# Fitting a small sheet to a barstar family protein

How can one protein surface satisfy exposed aromatic rings, acidic side chains and bare backbone all at once? That is the problem at this site on a barstar family protein from Gammaproteobacteria. Rings favor nonpolar cover, while carboxylates and backbone groups need polar partners to replace the water they lose.

The target sequence is: MNKYTIDCVDFETELDFWNGYLAIVEPDGSEFFGKNLDAFWDALSAGGPGYPGDESSVIEVVNTETIRRFRDGNFYRALIKVAEDLNSEPFSSVRLVIR

The starting design, a 64-residue minibinder with a four-stranded sheet, is: GKIKYLIREREKKGYLIIHIFKIEVDDETGKERILYAIRFIFEKDKKGNFKLIKINLIDYDSLR

Every structure and binding effect described here comes from computation, not measurement. Swaps are always in the binder, and each design is compared with the parent sequence, meaning the best one so far. Residues belong to the binder unless marked as the target's.

## Strands 1 and 2

What happens on swapping tyrosine 15 to phenylalanine, in strand 2? The modelled interface is essentially unchanged, and the parent sequence stays. Either ring lies against target Pro90 and Phe91, suggesting that the hydroxyl adds little to this nonpolar contact.

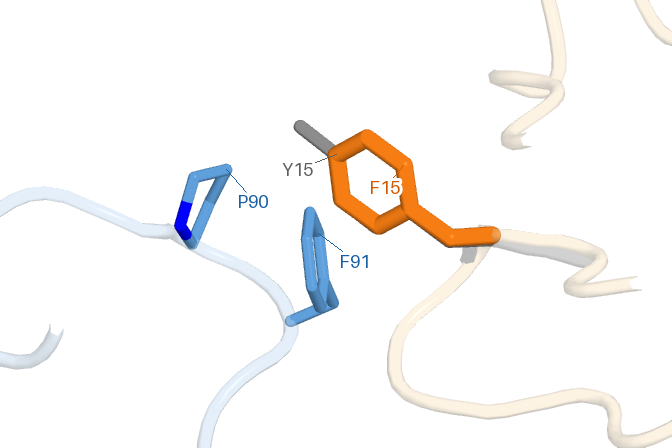
Tyrosine 15 to phenylalanine near target Pro90 and Phe91, with the old side chain gray, the new one orange and target residues blue. In every panel, a dashed line is a polar contact in that particular model; the text counts only contacts that most of the models share.

How does arginine 8 to glutamine, in strand 1, fare? This design is expected to be a stronger binder and becomes the parent sequence. Gln8 keeps the hydrogen bond to the backbone of target Gly47, which a neutral amide can supply without a charge. Elsewhere, Lys12 gains a hydrogen bond to target Tyr51, Ser62 bonds to target Asp38, and Tyr60 meets target Gly34, so the benefit may be indirect.

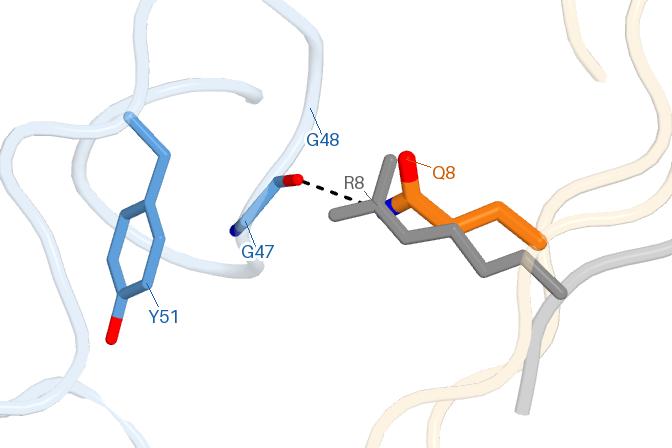
Arginine 8 to glutamine, with target Gly47, Gly48 and Tyr51.

## The sheet and its loops

What does asparagine 56 to phenylalanine do in strand 4? It is predicted to destabilize the complex and is dropped. Asn56 has no lasting partner, whereas Phe56 reaches target Trp41. However, Ser62 no longer rests against target Asp38, which Ile58 now touches. Perhaps the bulky ring shifts the sheet enough to outweigh its new contact.

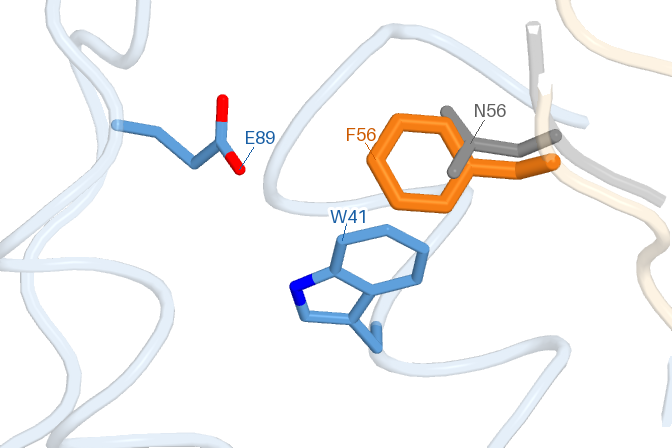
Asparagine 56 to phenylalanine, with target Trp41 and Glu89.

What if arginine 10 to methionine, isoleucine 41 to threonine and asparagine 56 to histidine come together? The modelled interface improves, and all three are carried forward. In strand 1, Met10 gives up arginine's salt bridge to target Asp54 and contact with target Tyr51, lying instead over target Ala46 and Gly47, a patch suited to a flexible nonpolar chain. Thr41 in strand 3 keeps the contact with target Phe91. His56 reaches target Trp41 with a smaller, more polar ring than phenylalanine's. No single swap can take the credit.

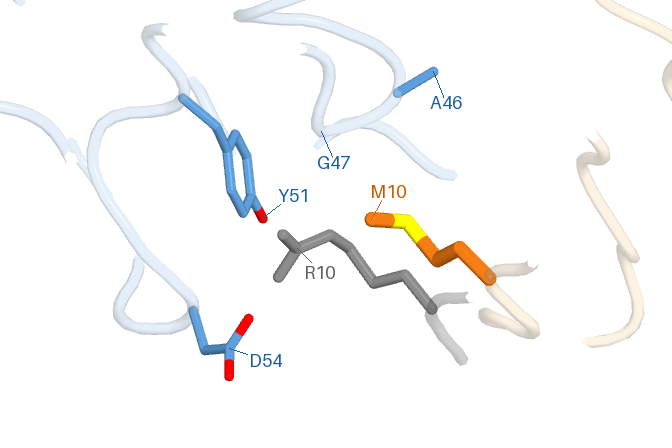
Arginine 10 to methionine, with target Ala46, Gly47, Tyr51 and Asp54.

How about lysine 13 to glutamate, in the loop after strand 1? A weaker binder is expected, so Lys13 stays. Lysine rests against target Phe91, but glutamate finds no regular partner, and Tyr15 also loses that ring. A shorter, negative side chain is probably a poor match for an aromatic face on an acidic target.

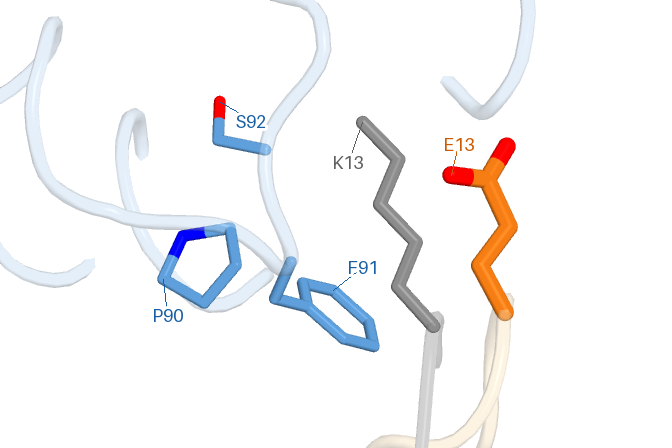
Lysine 13 to glutamate, with target Pro90, Phe91 and Ser92.

What comes of combining lysine 12 to arginine, arginine 39 to glutamine and leucine 63 to phenylalanine? The modelled interface deteriorates sharply, and none is kept. In the parent sequence, Lys12 hydrogen-bonds to target Tyr51, Phe91 and Ser93, Arg39 engages the target helix around Asp42, and Leu63 has no consistent partner. The new design cannot be placed reliably on the target, so its contacts cannot reveal the cause.

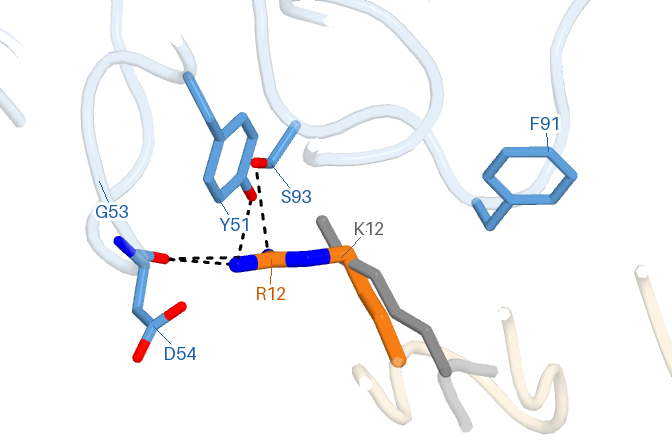
Lysine 12 to arginine, with target Tyr51, Asp54, Phe91 and Ser93.

And arginine 39 to methionine alone, in strand 3? This swap is predicted to destabilize the complex greatly and is discarded. Arg39 lies across target Trp41 and Ala46, forms a salt bridge with target Asp42 and hydrogen-bonds to target Ser45. Met39 only grazes target Asp42 and Ala46, and His56 loses target Trp41. Methionine offers length without charge or hydrogen-bond donors, which this spot appears to need.

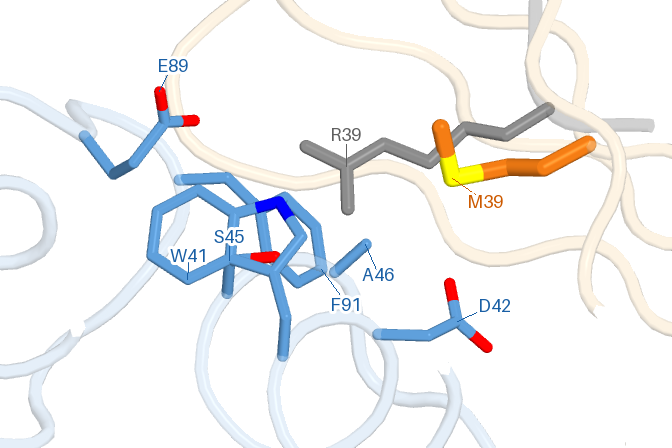
Arginine 39 to methionine, with target Trp41, Asp42, Ser45 and Ala46.

Where do lysine 13 to isoleucine, glutamate 32 to asparagine and aspartate 59 to glutamate lead? Together they give what is expected to be a much weaker binder, and the parent sequence stands. Ile13 loses target Phe91, while Asn32 in strand 3 still meets target Phe32. At the end of strand 4, Glu59 lacks the backbone hydrogen bond that Asp59 makes to target Asn36, and Asp61 loses its own. Either region could be responsible.

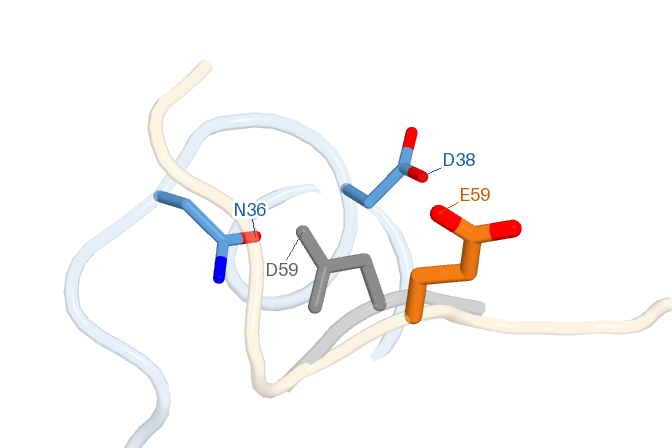
Aspartate 59 to glutamate, with target Asn36 and Asp38.

## The N-terminus and strand 1

What is the effect of glycine 1 to methionine, at the tip of the chain? It is predicted to stabilize the complex, making this the new parent sequence. Neither residue holds on to the target, so direct contact does not explain the result. Farther off, Arg39 adds a salt bridge to target Glu89 and Ile58 meets target Ala39, while Tyr60 trades target Asp42 and Pro49 for Gly34. The binder may simply sit a little differently.

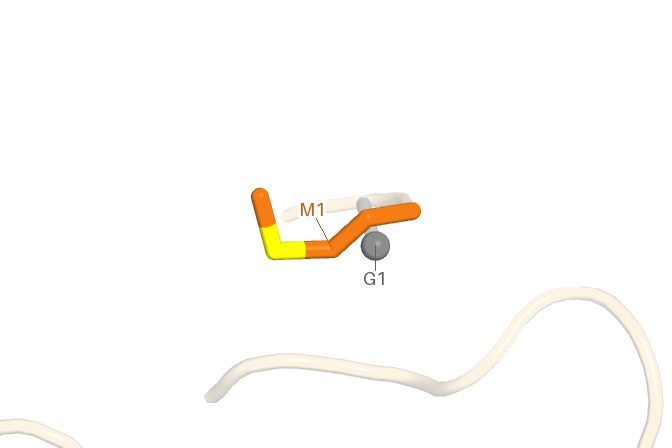
Glycine 1 to methionine, with no target residue near enough to draw.

What follows from methionine 10 to threonine? The modelled interface deteriorates badly, so Met10 remains. Methionine covers target Ala46, which threonine hardly reaches. His19 also loses that alanine, and Arg39 loses target Glu89. Since both arginine and methionine reach the target from here, length probably matters.

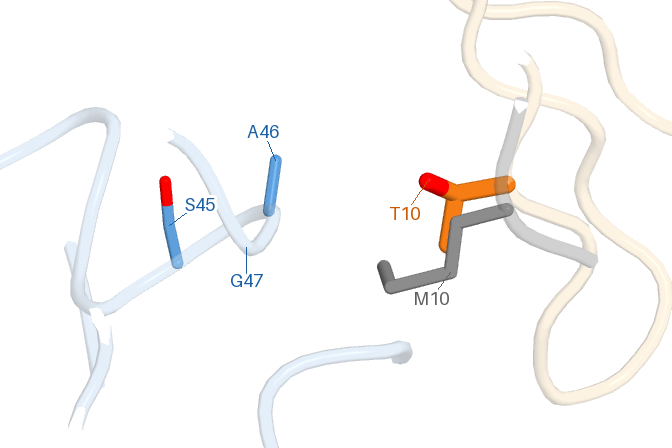
Methionine 10 to threonine, with target Ser45, Ala46 and Gly47.

## The C-terminal loop

How does the design respond to serine 62 to alanine? It is expected to be a weaker binder and is set aside. Ser62 nestles against target Asn36 and hydrogen-bonds to target Asp38, whereas alanine only brushes them. With no other contacts changing, the missing hydroxyl is the likely cause.

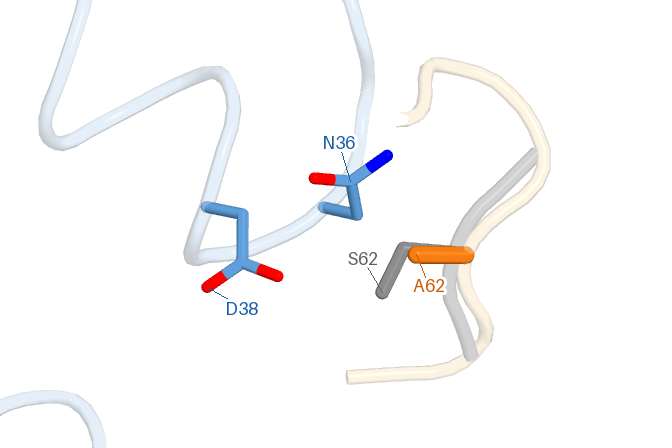
Serine 62 to alanine, with target Asn36 and Asp38.

What about serine 62 to isoleucine? Strong destabilization of the complex is predicted, and serine stays. Ile62 keeps neither of serine's partners, and backbone hydrogen bonds from Tyr60 to target Asn36 and from Leu63 to target Arg71 disappear. A branched hydrocarbon cannot bond to a carboxylate, and its bulk may displace the loop.

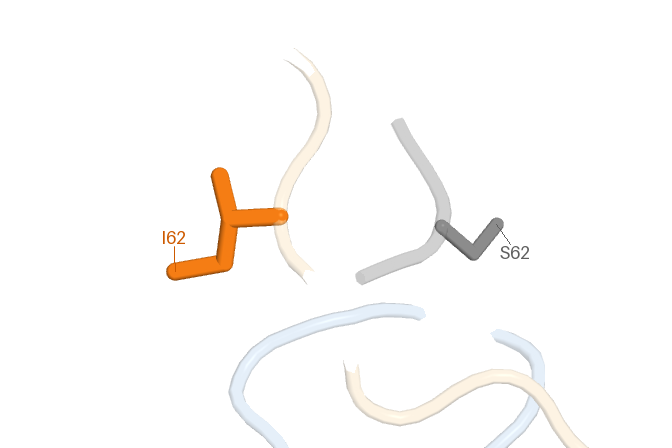
Serine 62 to isoleucine, with the old binder overlaid on the new pose and no target residue near enough to draw.

## The strands and the tail

What does isoleucine 34 to glutamine bring to strand 3? The modelled interface deteriorates severely, and the swap is rejected. Ile34 sits against target Phe32, but the glutamine design has no trustworthy placement. A polar amide may cover that ring poorly, or losing a branched residue may unsettle the strand.

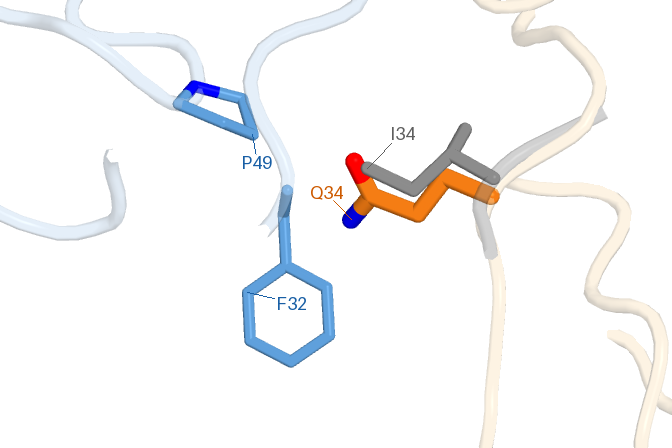
Isoleucine 34 to glutamine, with target Phe32 and Pro49.

How does histidine 56 to glycine turn out? The design is expected to be a far weaker binder, so His56 is retained. Glycine leaves target Trp41 without the histidine ring, and Ser62 loses its bond to target Asp38. Because the original asparagine also misses that tryptophan, glycine's flexibility within a strand may add to the cost.

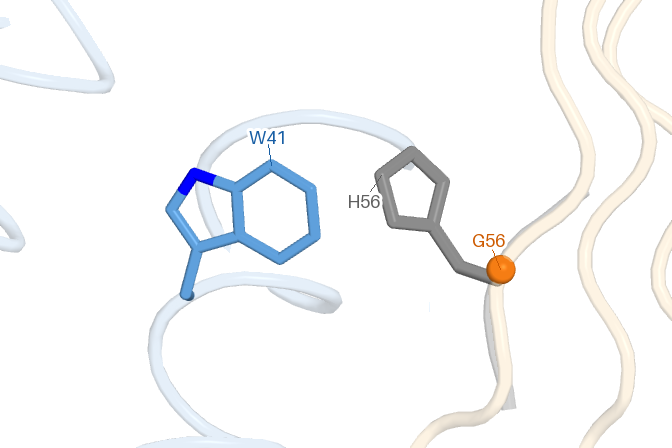
Histidine 56 to glycine, with target Trp41.

What does lysine 12 to arginine do by itself, in strand 1? The modelled interface is about as good as before, and lysine stays. Arg12 keeps the hydrogen bond to target Ser93 and adds a bond to target Tyr51, a salt bridge to target Asp54 and contact with target Phe91. These may only repay the cost of removing water and immobilizing a long side chain. The result also suggests that this swap did not drive the earlier decline alongside Gln39 and Phe63.

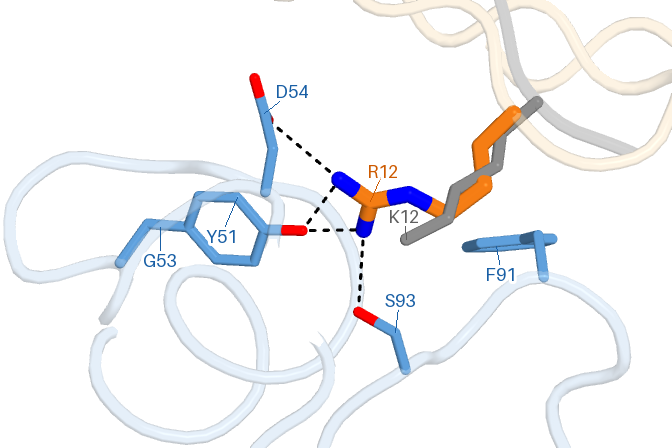
Lysine 12 to arginine, with target Tyr51, Asp54, Phe91 and Ser93.

And arginine 33 to valine, in strand 3? It is predicted to destabilize the complex markedly and is not kept. Arg33 only skims target Phe32 and valine makes no lasting contact, which hardly explains so large an effect. The distant loss of hydrogen bonds from Ser62 to target Asp38 and from Arg64 to target Leu37 hints at a shifted tail.

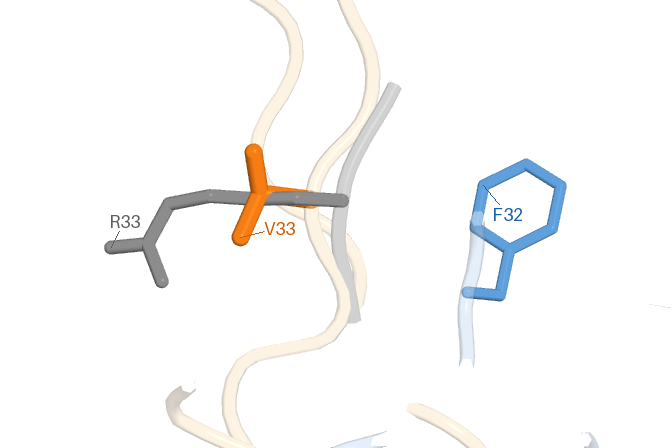
Arginine 33 to valine, with target Phe32.

What results from lysine 13 to arginine, arginine 39 to glutamine and leucine 63 to glycine together? The modelled interface deteriorates, leaving the parent sequence in place. Arg13 keeps target Phe91 and adds target Ser92 and Ser93. Gln39, however, loses the salt bridges to target Asp42 and Glu89, and Gly63 loses the backbone bond to target Arg71. His56 and Ile58 both leave target Trp41. The methionine result makes position 39 a plausible cause, though it is not isolated here.

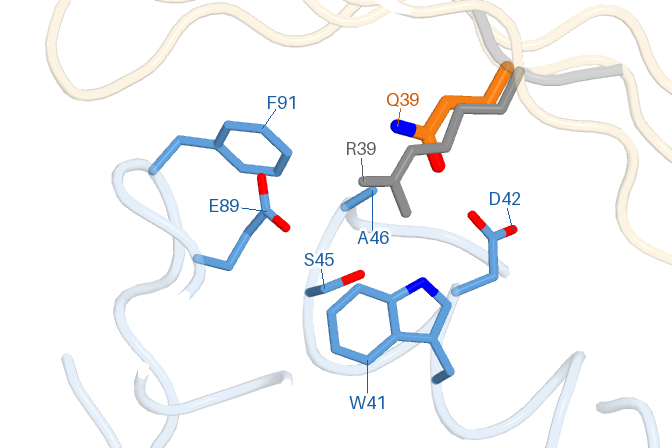
Arginine 39 to glutamine, with target Trp41, Asp42, Ser45 and Glu89.

How do threonine 41 to isoleucine, asparagine 49 to lysine and serine 62 to proline fare as a set? A much weaker binder is expected, and all three are dropped. No dependable arrangement of the complex emerges. Ile41 touches target Phe91 in earlier designs, as Thr41 does, and Asn49 in strand 4 has no regular partner. Suspicion falls on proline, which removes serine's hydroxyl and constrains the loop, but the swaps cannot be separated.

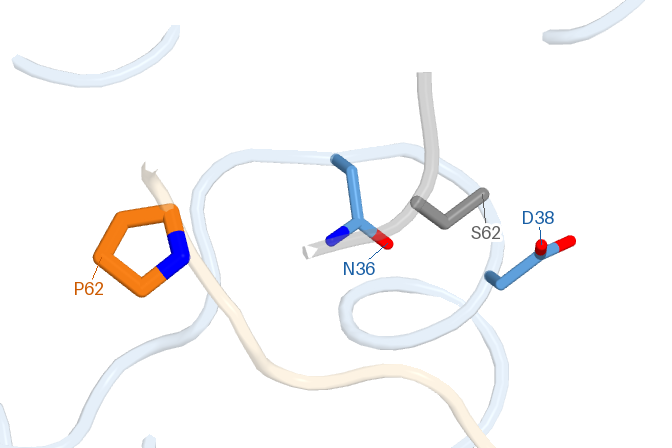
Serine 62 to proline, overlaid on the parent sequence's pose, with target Asn36 and Asp38.

What happens with serine 62 to tyrosine? The swap is predicted to destabilize the complex heavily, so Ser62 stays. Tyr62 gives up target Asn36 and Asp38 for a glancing contact with target Gly34, and Tyr60 loses its backbone bond to target Asn36. A hydroxyl seems useful here only when held close to the backbone.

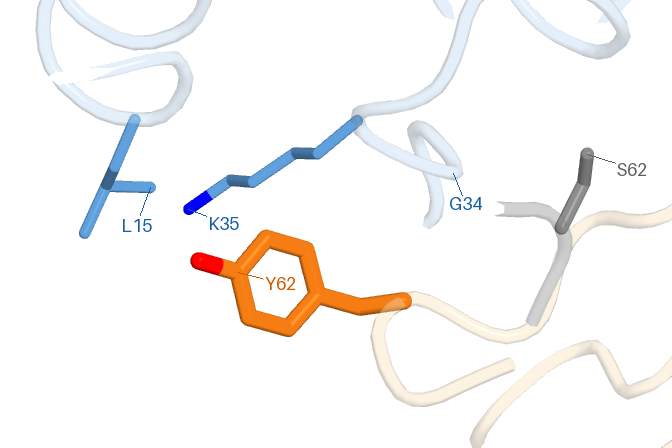
Serine 62 to tyrosine, with the old binder overlaid on the new pose and target Leu15, Gly34 and Lys35 shown.

## The whole interface

The best design is the one that introduces Met1 and inherits Gln8, Met10, Thr41 and His56. It is expected to be a far stronger binder than the starting design, and its interface is modelled with confidence.

Its sequence is: MKIKYLIQEMEKKGYLIIHIFKIEVDDETGKERILYAIRFTFEKDKKGNFKLIKIHLIDYDSLR

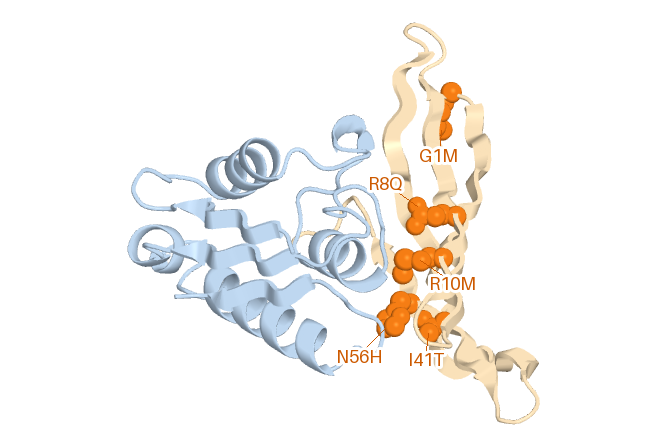
The whole final complex, with the target pale blue, the binder pale orange and side chains that differ from the start as orange spheres.

So what does this target want? The predictions favor polar partners for its acidic helix: arginine at binder position 39, reaching target Asp42, Ser45 and nearby Glu89, and a small hydroxyl at position 62 for target Asp38. His19 also bonds to target Asp42, and the tail's backbone meets target Asn36, Leu37 and Arg71.

Around these, the predictions favor fitted cover for the nonpolar patches: Ile34 on target Phe32, Met10 on target Ala46, His56 and Ile58 on target Trp41, and Lys13 with an aromatic residue at 15 on target Phe91. Glutamine suits position 8, and either lysine or arginine serves at 12. Met1 and Arg33 are favored for reasons their own contacts leave unclear.

The predictions disfavor a neutral residue at 39, alanine or bulk at 62, glutamine at 34, glutamate at 13, a short side chain at 10, and phenylalanine or glycine at 56. Extra contacts alone do not ensure stronger predicted binding, so each swap is best judged by what happens across the whole interface.